Interviewer: What is the target, and where does the binder sit?

Designer: The target is a SUKH-4 immunity protein. A nanobody is modelled against a site spanning helices, strands and loops, where leucines and tryptophans lie among charged side chains. All structures and binding effects here are computed, not measured.

Interviewer: The target sequence is: MGFDGEVWRVGAGEDSVGEIVIDEADFPWLSGRFTTGPGFAAVQDLFARELALLDEESWDEWESAYDEIRRHVSLSSPDGPVSEFLLHIEGDRAWFRWSDEPFEED

The starting nanobody is: EVQLVESGGGVVQPGRSLRLSCAASGFTFGPDIMHWVRQAPGKGLEWIGNIFLSTYVDYNPSLKSLVTISRDDSTNTLYLQMNSLRAEDTAIYYCARTDFRRITEYYWGKGTLVTVSS

Here is the predicted structure of the unmutated complex.
């Protein structure tokens, strides 16, 4: 695994939401232990809501809820911010997929 | 209880297209990640791509221009469209599922054989 042990950072503006230490990978997904930062409380409900909507299989509402995450949250690799991602945070775990390129057009 | 059953394999001529199906029973796809993987004779597993929901698809870069993955939640079926088939595409094609919260826990189908031959 080329990503094991890397520290990825989650931000909301200038605040740190938390850090992810990678311990699992299955391209294009990475997963790791999530440690909260001072900015987590402000976005905690956004991540809880998107997961609940996925569990309910409410796809249209999920897309709307996830757009709020996209507007407020950033994800950075050790090499800097990534341009596209889907990130999930639940408890002490986070998992995400990312791209250095925009997602492919449909 | 959970089963994935691939179909649509068979003998096909080079240059043709083929659509494989993977029917799920015992669960709905939901937010789980669905994968296509193949294994050519005498070779290891080669990841083709995966799909999250119906809109977030990732492909093996070497196959990206040749394949399309889609899913239909109303029939609980995953699809793999393959175009411009070549002899090197001969393989057993598997679908697989991972729980979206446990990205390394795979549940595999039985596979369907595709033979590309004149």
């Amino acid at each position: 695994m080329g990503f094991d042990g890397e520290v990825w950072r989650v931000g909301a503006g200038e605040d740190s939401v938390g850090e992810i230490v990678i311990d699992e990978a299955d391209f294009p997904w990475l997963s790791g232990r999530f440690t909260t930062g001072p900015g987590f409380a402000a976005v905690q409900d956004l991540f809880a809501r998107e997961l609940a909507l996925l569990d309910e299989e409410s796809w249209d509402e999920w897309e709307s809820a996830y757009d709020e995450i996209r507007r407020h949250v950033s994800l950075s690799s050790p090499d800097g911010p990534v341009s596209e991602f889907l990130l999930h945070i639940e408890g002490d775990r986070a998992w995400f997929r990312w791209s250095d390129e925009p997602f492919e057009e449909d | 209880e959970v089963q994935l059953v691939e179909s649509g394999g068979g003998v096909v001529q080079p240059g043709r297209s083929l659509r494989l199906s993977c029917a799920a029973s015992g669960f709905t796809f939901g937010p789980d990640i669905m994968h296509w993987v193949r294994q050519a004779p005498g070779k290891g597993l080669e990841w083709i791509g995966n799909i999250f929901l119906s809109t977030y698809v990732d492909y093996n870069p070497s196959l990206k221009s040749l394949v399309t993955i889609s899913r239909d939640d109303s029939t609980n079926t995953l699809y793999l469209q393959m175009n411009s088939l070549r002899a090197e595409d001969t393989a057993i094609y598997y679908c697989a599922r991972t729980d979206f919260r446990r990205i390394t826990e795979y549940y595999w189908g039985k596979g369907t054989l595709v033979t590309v031959s004149s």

Numbering runs sequentially along each chain, with no antibody scheme. Each variant is made from, and compared with, the best design so far, the incumbent. What does Phe100Tyr in the binder's CDR3 do?

Designer: Predicted binding is reduced. Phenylalanine rests against target Leu51, Leu54 and Trp95. Tyrosine keeps Leu54 and a backbone hydrogen bond to Trp95, and adds a hydrogen bond to target Asp55, but loses the Leu51 and Trp95 packing. That trade seems unfavorable here.

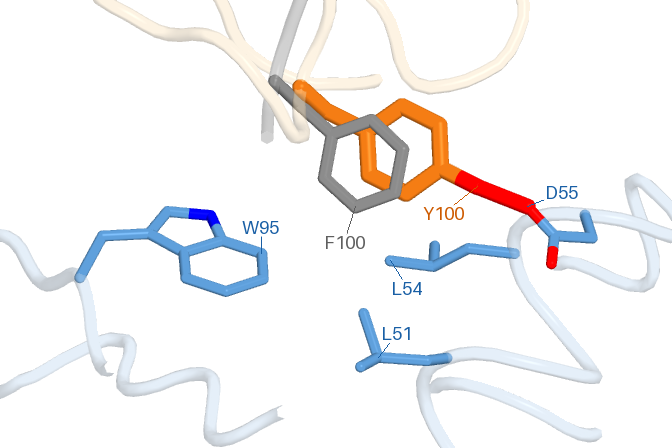
Phe100Tyr, with the old side chain gray, the new one orange, and target Leu51, Leu54, Asp55 and Trp95 blue. Each close-up shows one of several predicted models, with close polar atoms joined by dashes; the text counts only contacts that most of the models share.

Interviewer: And Phe100Trp?

Designer: Predicted binding is essentially unchanged, so Phe100 stays. Tryptophan preserves the contacts with target Leu51, Leu54 and Trp95, suggesting room for a larger ring but no reward for it.

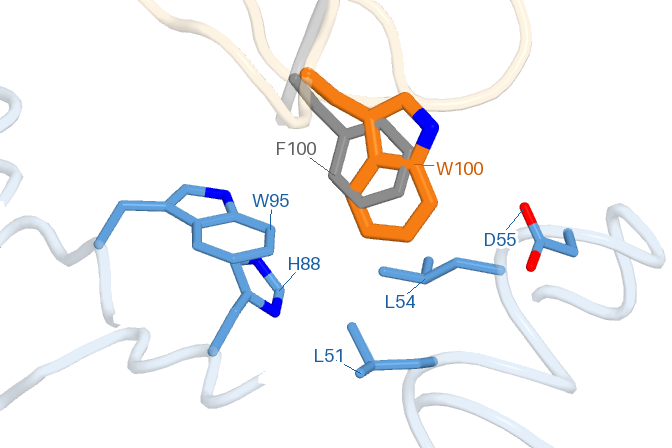
Phe100Trp beside target Leu51, Leu54, Asp55, His88 and Trp95.

Interviewer: What about Phe100Arg?

Designer: It brings a large predicted loss. The nanobody can no longer be placed reliably, so there are no new contacts to read. A flexible, charged chain probably substitutes poorly for a ring among the target's leucines and Trp95.

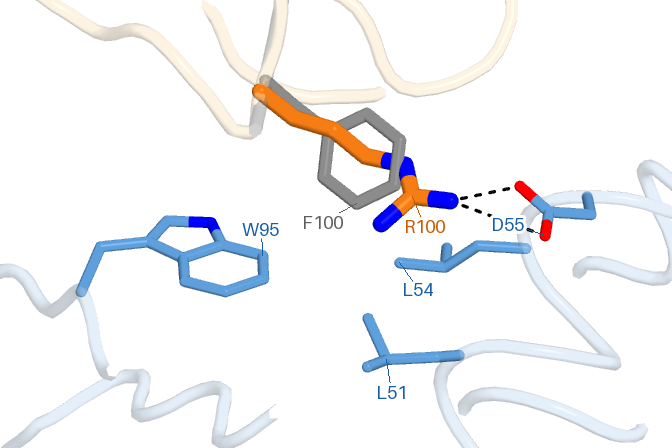
Phe100Arg with target Leu51, Leu54, Asp55 and Trp95.

Interviewer: How do Pro31Asn in CDR1 and Val57Ile in CDR2 fare together?

Designer: The variant is predicted to bind worse. Position 31 exchanges packing against target Leu54 for a hydrogen bond to target Asp55, while either residue at 57 only grazes target Arg97. Binder Phe52 also loses target Leu54 and Trp62. Lost nonpolar contact may be the cost, though this variant doesn't separate the swaps.

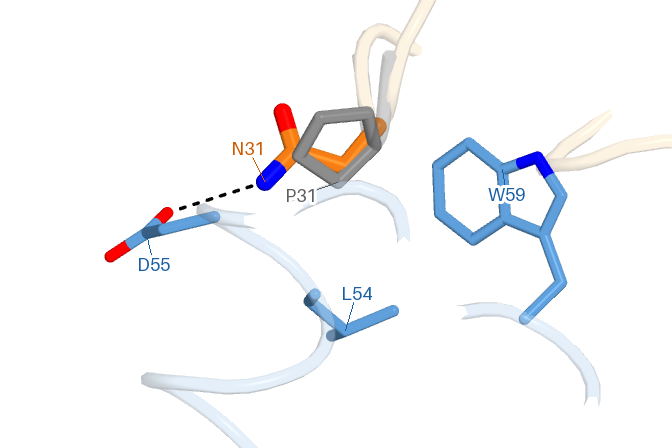
Pro31Asn near target Leu54, Asp55 and Trp59.

Interviewer: What does Asn50Asp in CDR2 do?

Designer: It is predicted to diminish binding sharply. Asparagine lightly touches target Phe27, Pro28 and Trp29, whereas aspartate forms a salt bridge with target Arg97. Despite gains elsewhere, binder Thr28, Phe52 and Leu53 lose their contacts with target Glu57, Trp29 and Leu54, respectively. The new charge pair may pull the interface out of register.

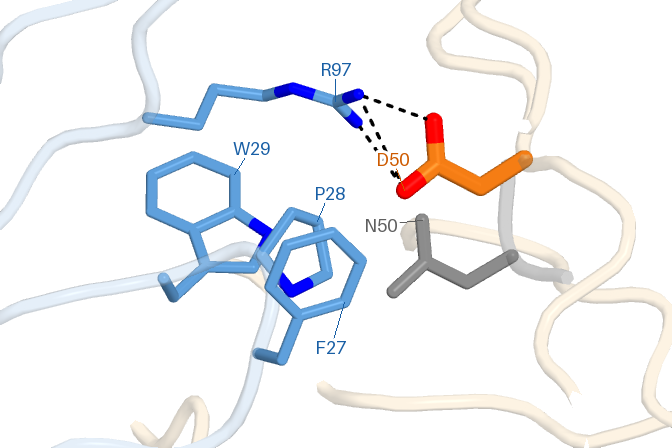
Asn50Asp with target Phe27, Pro28, Trp29 and Arg97.

Interviewer: And Gly30Glu in CDR1?

Designer: That gives a predicted loss. Like glycine, glutamate only brushes target Glu57 and Trp59. Meanwhile binder Phe52 loses target Leu54 and Trp62, and binder Tyr56 loses its hydrogen bond to target Glu63. Repulsion from Glu57 or reduced backbone freedom could be responsible.

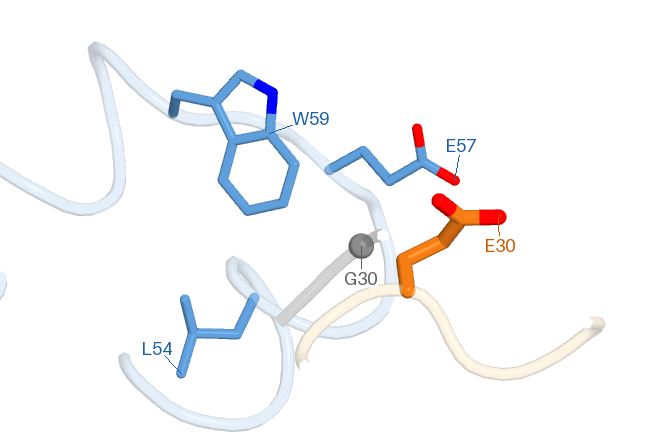
Gly30Glu near target Leu54, Glu57 and Trp59.

Interviewer: What happens with Phe52Tyr in CDR2?

Designer: Predicted binding is improved, and this becomes the incumbent. The ring keeps target Trp29 and Leu86, gives up Leu54 and Trp62, and gains a hydrogen bond to target His88. Binder Asn50 also gains one to the backbone of target Phe27. The added hydroxyl appears to find a useful polar partner beside a nonpolar patch.

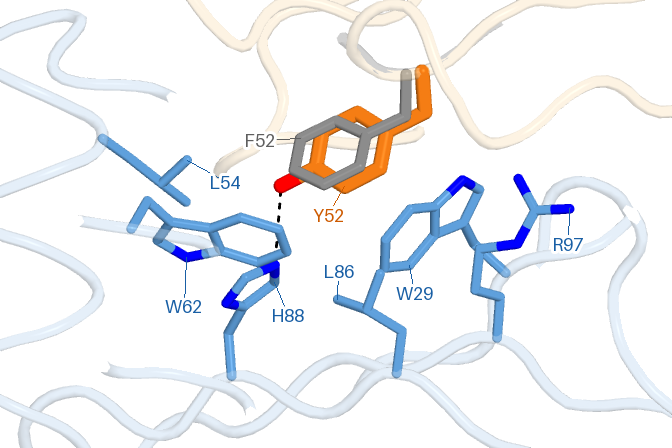
Phe52Tyr among target Trp29, Leu54, Trp62, Leu86 and His88.

Interviewer: How about Phe100Ile with Ile103Ala, both in CDR3?

Designer: The pair is predicted to bind far worse, and no dependable complex emerges. It removes the ring lying against target Leu51, Leu54 and Trp95, and shortens a chain touching target Ala25, Trp29, Leu30 and Ser31. Either loss of bulk could matter.

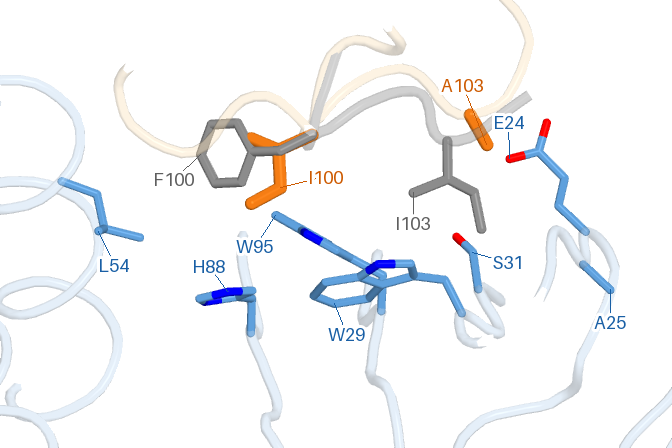
Phe100Ile and Ile103Ala laid onto the earlier design's pose, near target Trp29, Ser31, Leu54 and Trp95.

Interviewer: And Tyr106Ala, further along CDR3?

Designer: Predicted binding is reduced. Tyrosine both lies against target Asp26 and hydrogen-bonds to it, while alanine makes no lasting contact, presumably for lack of reach. The bond from binder Asn50 to target Phe27 also disappears.

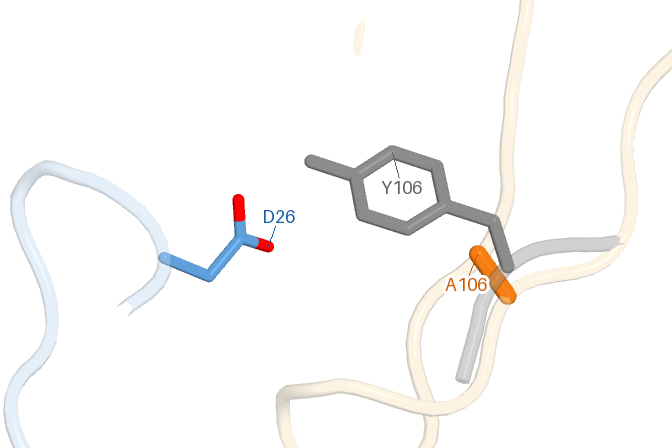
Tyr106Ala beside target Asp26.

Interviewer: What comes of combining Phe29Leu in CDR1 with Phe100Tyr and Thr104Gly in CDR3?

Designer: A predicted gain, and all three swaps enter the incumbent. Tyr100 now hydrogen-bonds to target Asp55 while retaining the packing against Leu51, Leu54 and Trp95. Position 29 has no stable target contact before or after, and Gly104 gives up threonine's hydrogen bond and packing with target Glu24.

Tyrosine alone fares worse in the starting design, so context evidently matters. Glycine might let the loop settle differently, but Tyr52 is also present now, and no single swap can take the credit.

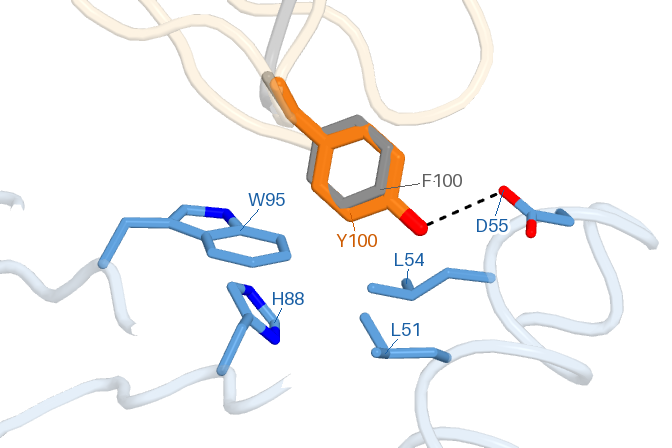
Phe100Tyr with target Leu51, Leu54, Asp55, His88 and Trp95.

Interviewer: What does Asn50Ala do?

Designer: Predicted binding is greatly reduced. Alanine cannot make asparagine's hydrogen bond to the backbone of target Phe27, and binder Tyr100 loses its packing against target Leu51 and Trp95. Taken with the aspartate result, this suggests that a neutral amide here helps seat the wider interface.

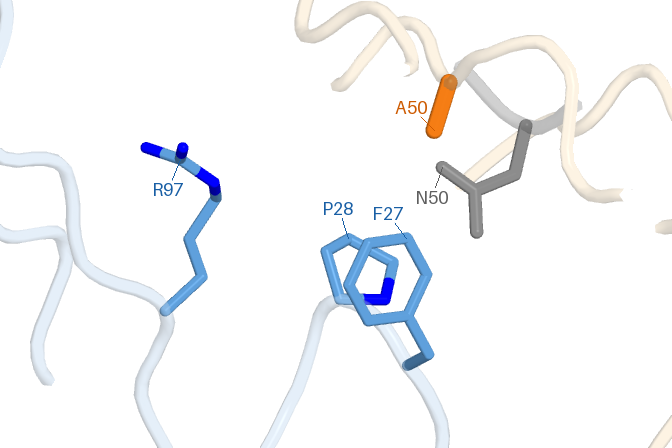
Asn50Ala near target Phe27, Pro28 and Arg97.

Interviewer: And Tyr106Pro?

Designer: The predicted loss is large. Proline scarcely reaches target Asp26, tyrosine's partner. Binder Asn50 and Asp58 lose contacts with target Phe27, and binder Tyr100 loses target Leu51. Beyond removing the ring and hydroxyl, as alanine does, proline may distort the loop's backbone.

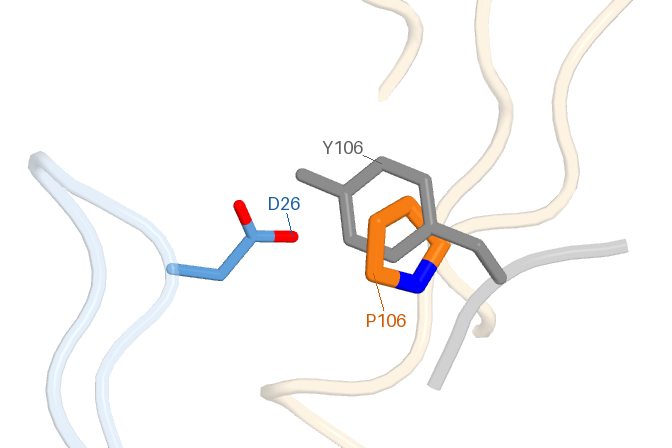
Tyr106Pro beside target Asp26.

Interviewer: How does Tyr52Trp fare alongside Asp99Pro in CDR3?

Designer: Together they are predicted to boost binding, and both join the incumbent. Tryptophan keeps target Trp29 and Leu86, packs against His88 in place of the hydrogen bond, and recovers Leu54 and Trp62. Binder Tyr56 loses its hydrogen bond to target Arg70. The broader ring plausibly bridges the target's strand and helix residues better. Position 99 has no persistent contact either way, but proline could contribute by shaping CDR3.

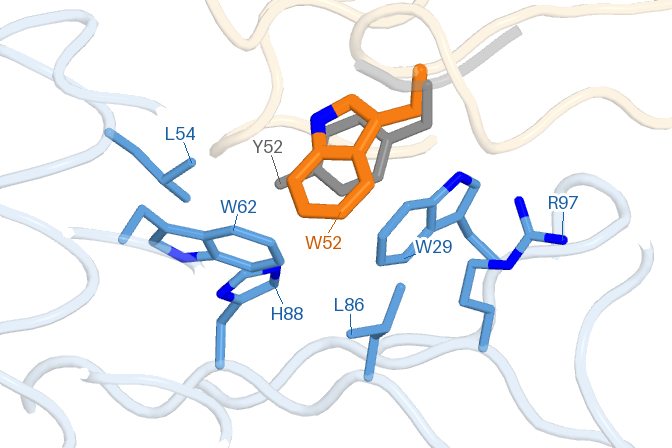
Tyr52Trp among target Trp29, Leu54, Trp62, Leu86 and His88.

Interviewer: What about Ile33Leu, Asp58Met and Ile103Asn, one in each CDR?

Designer: That variant is predicted to bind much worse, with no trustworthy placement. In the incumbent, both isoleucines touch target Trp29, and Asp58 forms a salt bridge with target Arg97. Methionine removes that charge, asparagine makes a nonpolar contact polar, and leucine changes the branching. Any of these could contribute.

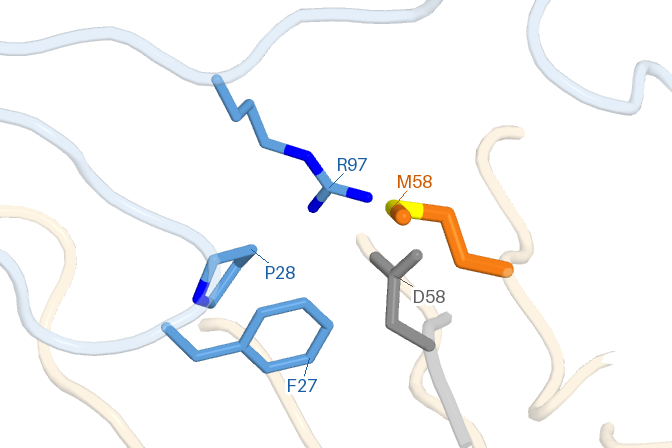
Asp58Met with target Phe27, Pro28 and Arg97.

Interviewer: And Pro31Asn by itself?

Designer: It is predicted to diminish binding. Packing against target Leu54 again gives way to a hydrogen bond with target Asp55, now with no other contact changes. Proline's nonpolar ring, or its rigidity, seems worth more than that bond.

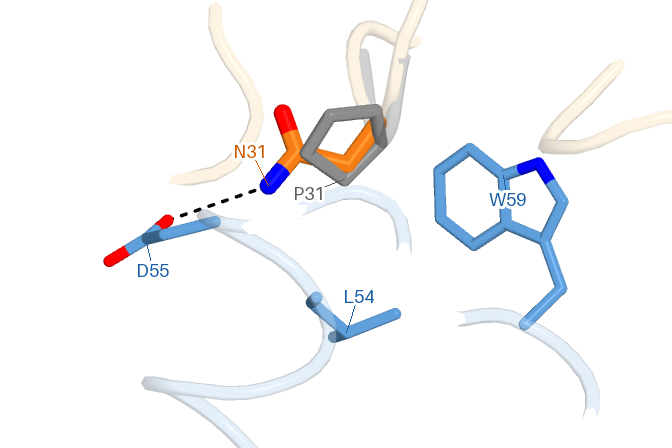
Pro31Asn beside target Leu54, Asp55 and Trp59.

Interviewer: What happens with Pro31Gly, Leu53Phe and Tyr100Thr?

Designer: Predicted binding is severely reduced, and the binder's position becomes uncertain. The swaps remove the rings at 31 and 100, both touching target Leu54, and enlarge a CDR2 side chain fitted against target Leu54, Trp59 and Trp62. Lost packing and crowding are both plausible, but cannot be told apart.

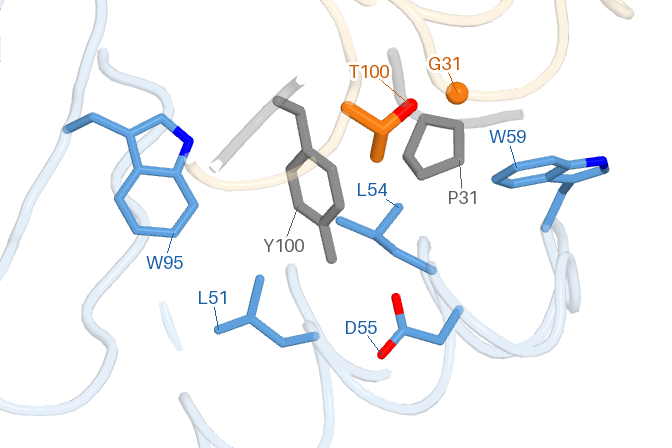
Tyr100Thr and Pro31Gly near target Leu51, Leu54, Asp55, Trp59 and Trp95.

Interviewer: Which design is best overall?

Designer: The incumbent carrying Phe29Leu, Phe52Trp, Asp99Pro, Phe100Tyr and Thr104Gly. It is predicted to bind far better than the start, with a confidently modelled interface.

Its sequence is: EVQLVESGGGVVQPGRSLRLSCAASGFTLGPDIMHWVRQAPGKGLEWIGNIWLSTYVDYNPSLKSLVTISRDDSTNTLYLQMNSLRAEDTAIYYCARTPYRRIGEYYWGKGTLVTVSS

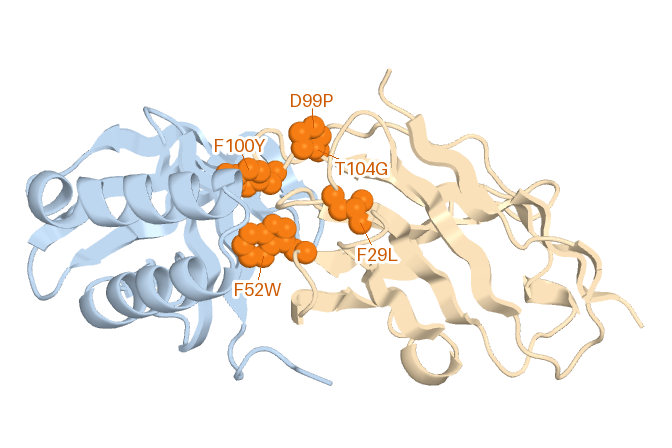
The final complex, with the target pale blue, the binder pale orange, and side chains that differ from the start as orange spheres.

Interviewer: So what does this target want from a binder?

Designer: The predictions favor aromatic rings at binder positions 52 and 100. Tryptophan at 52 spans target Trp29, Leu54, Trp62, Leu86 and His88. At 100, phenylalanine or tryptophan covers target Leu51, Leu54 and Trp95, and tyrosine suits a setting where it reaches Asp55 without sacrificing that packing. Binder Pro31 is favored over asparagine. Binder Ile33, Leu53 and Ile103 add nonpolar contact, though their individual worth is unresolved.

Around that core, the predictions favor a neutral amide at binder 50 for the backbone of target Phe27, and tyrosine at binder 106 for target Asp26. The best design also keeps its Asp58 paired with target Arg97.

They argue against arginine at 100, glutamate at 30, aspartate or alanine at 50, and alanine or proline at 106. Above all, they discourage gaining a hydrogen bond or salt bridge without checking the packing it displaces: on this target, that exchange usually brings a predicted loss.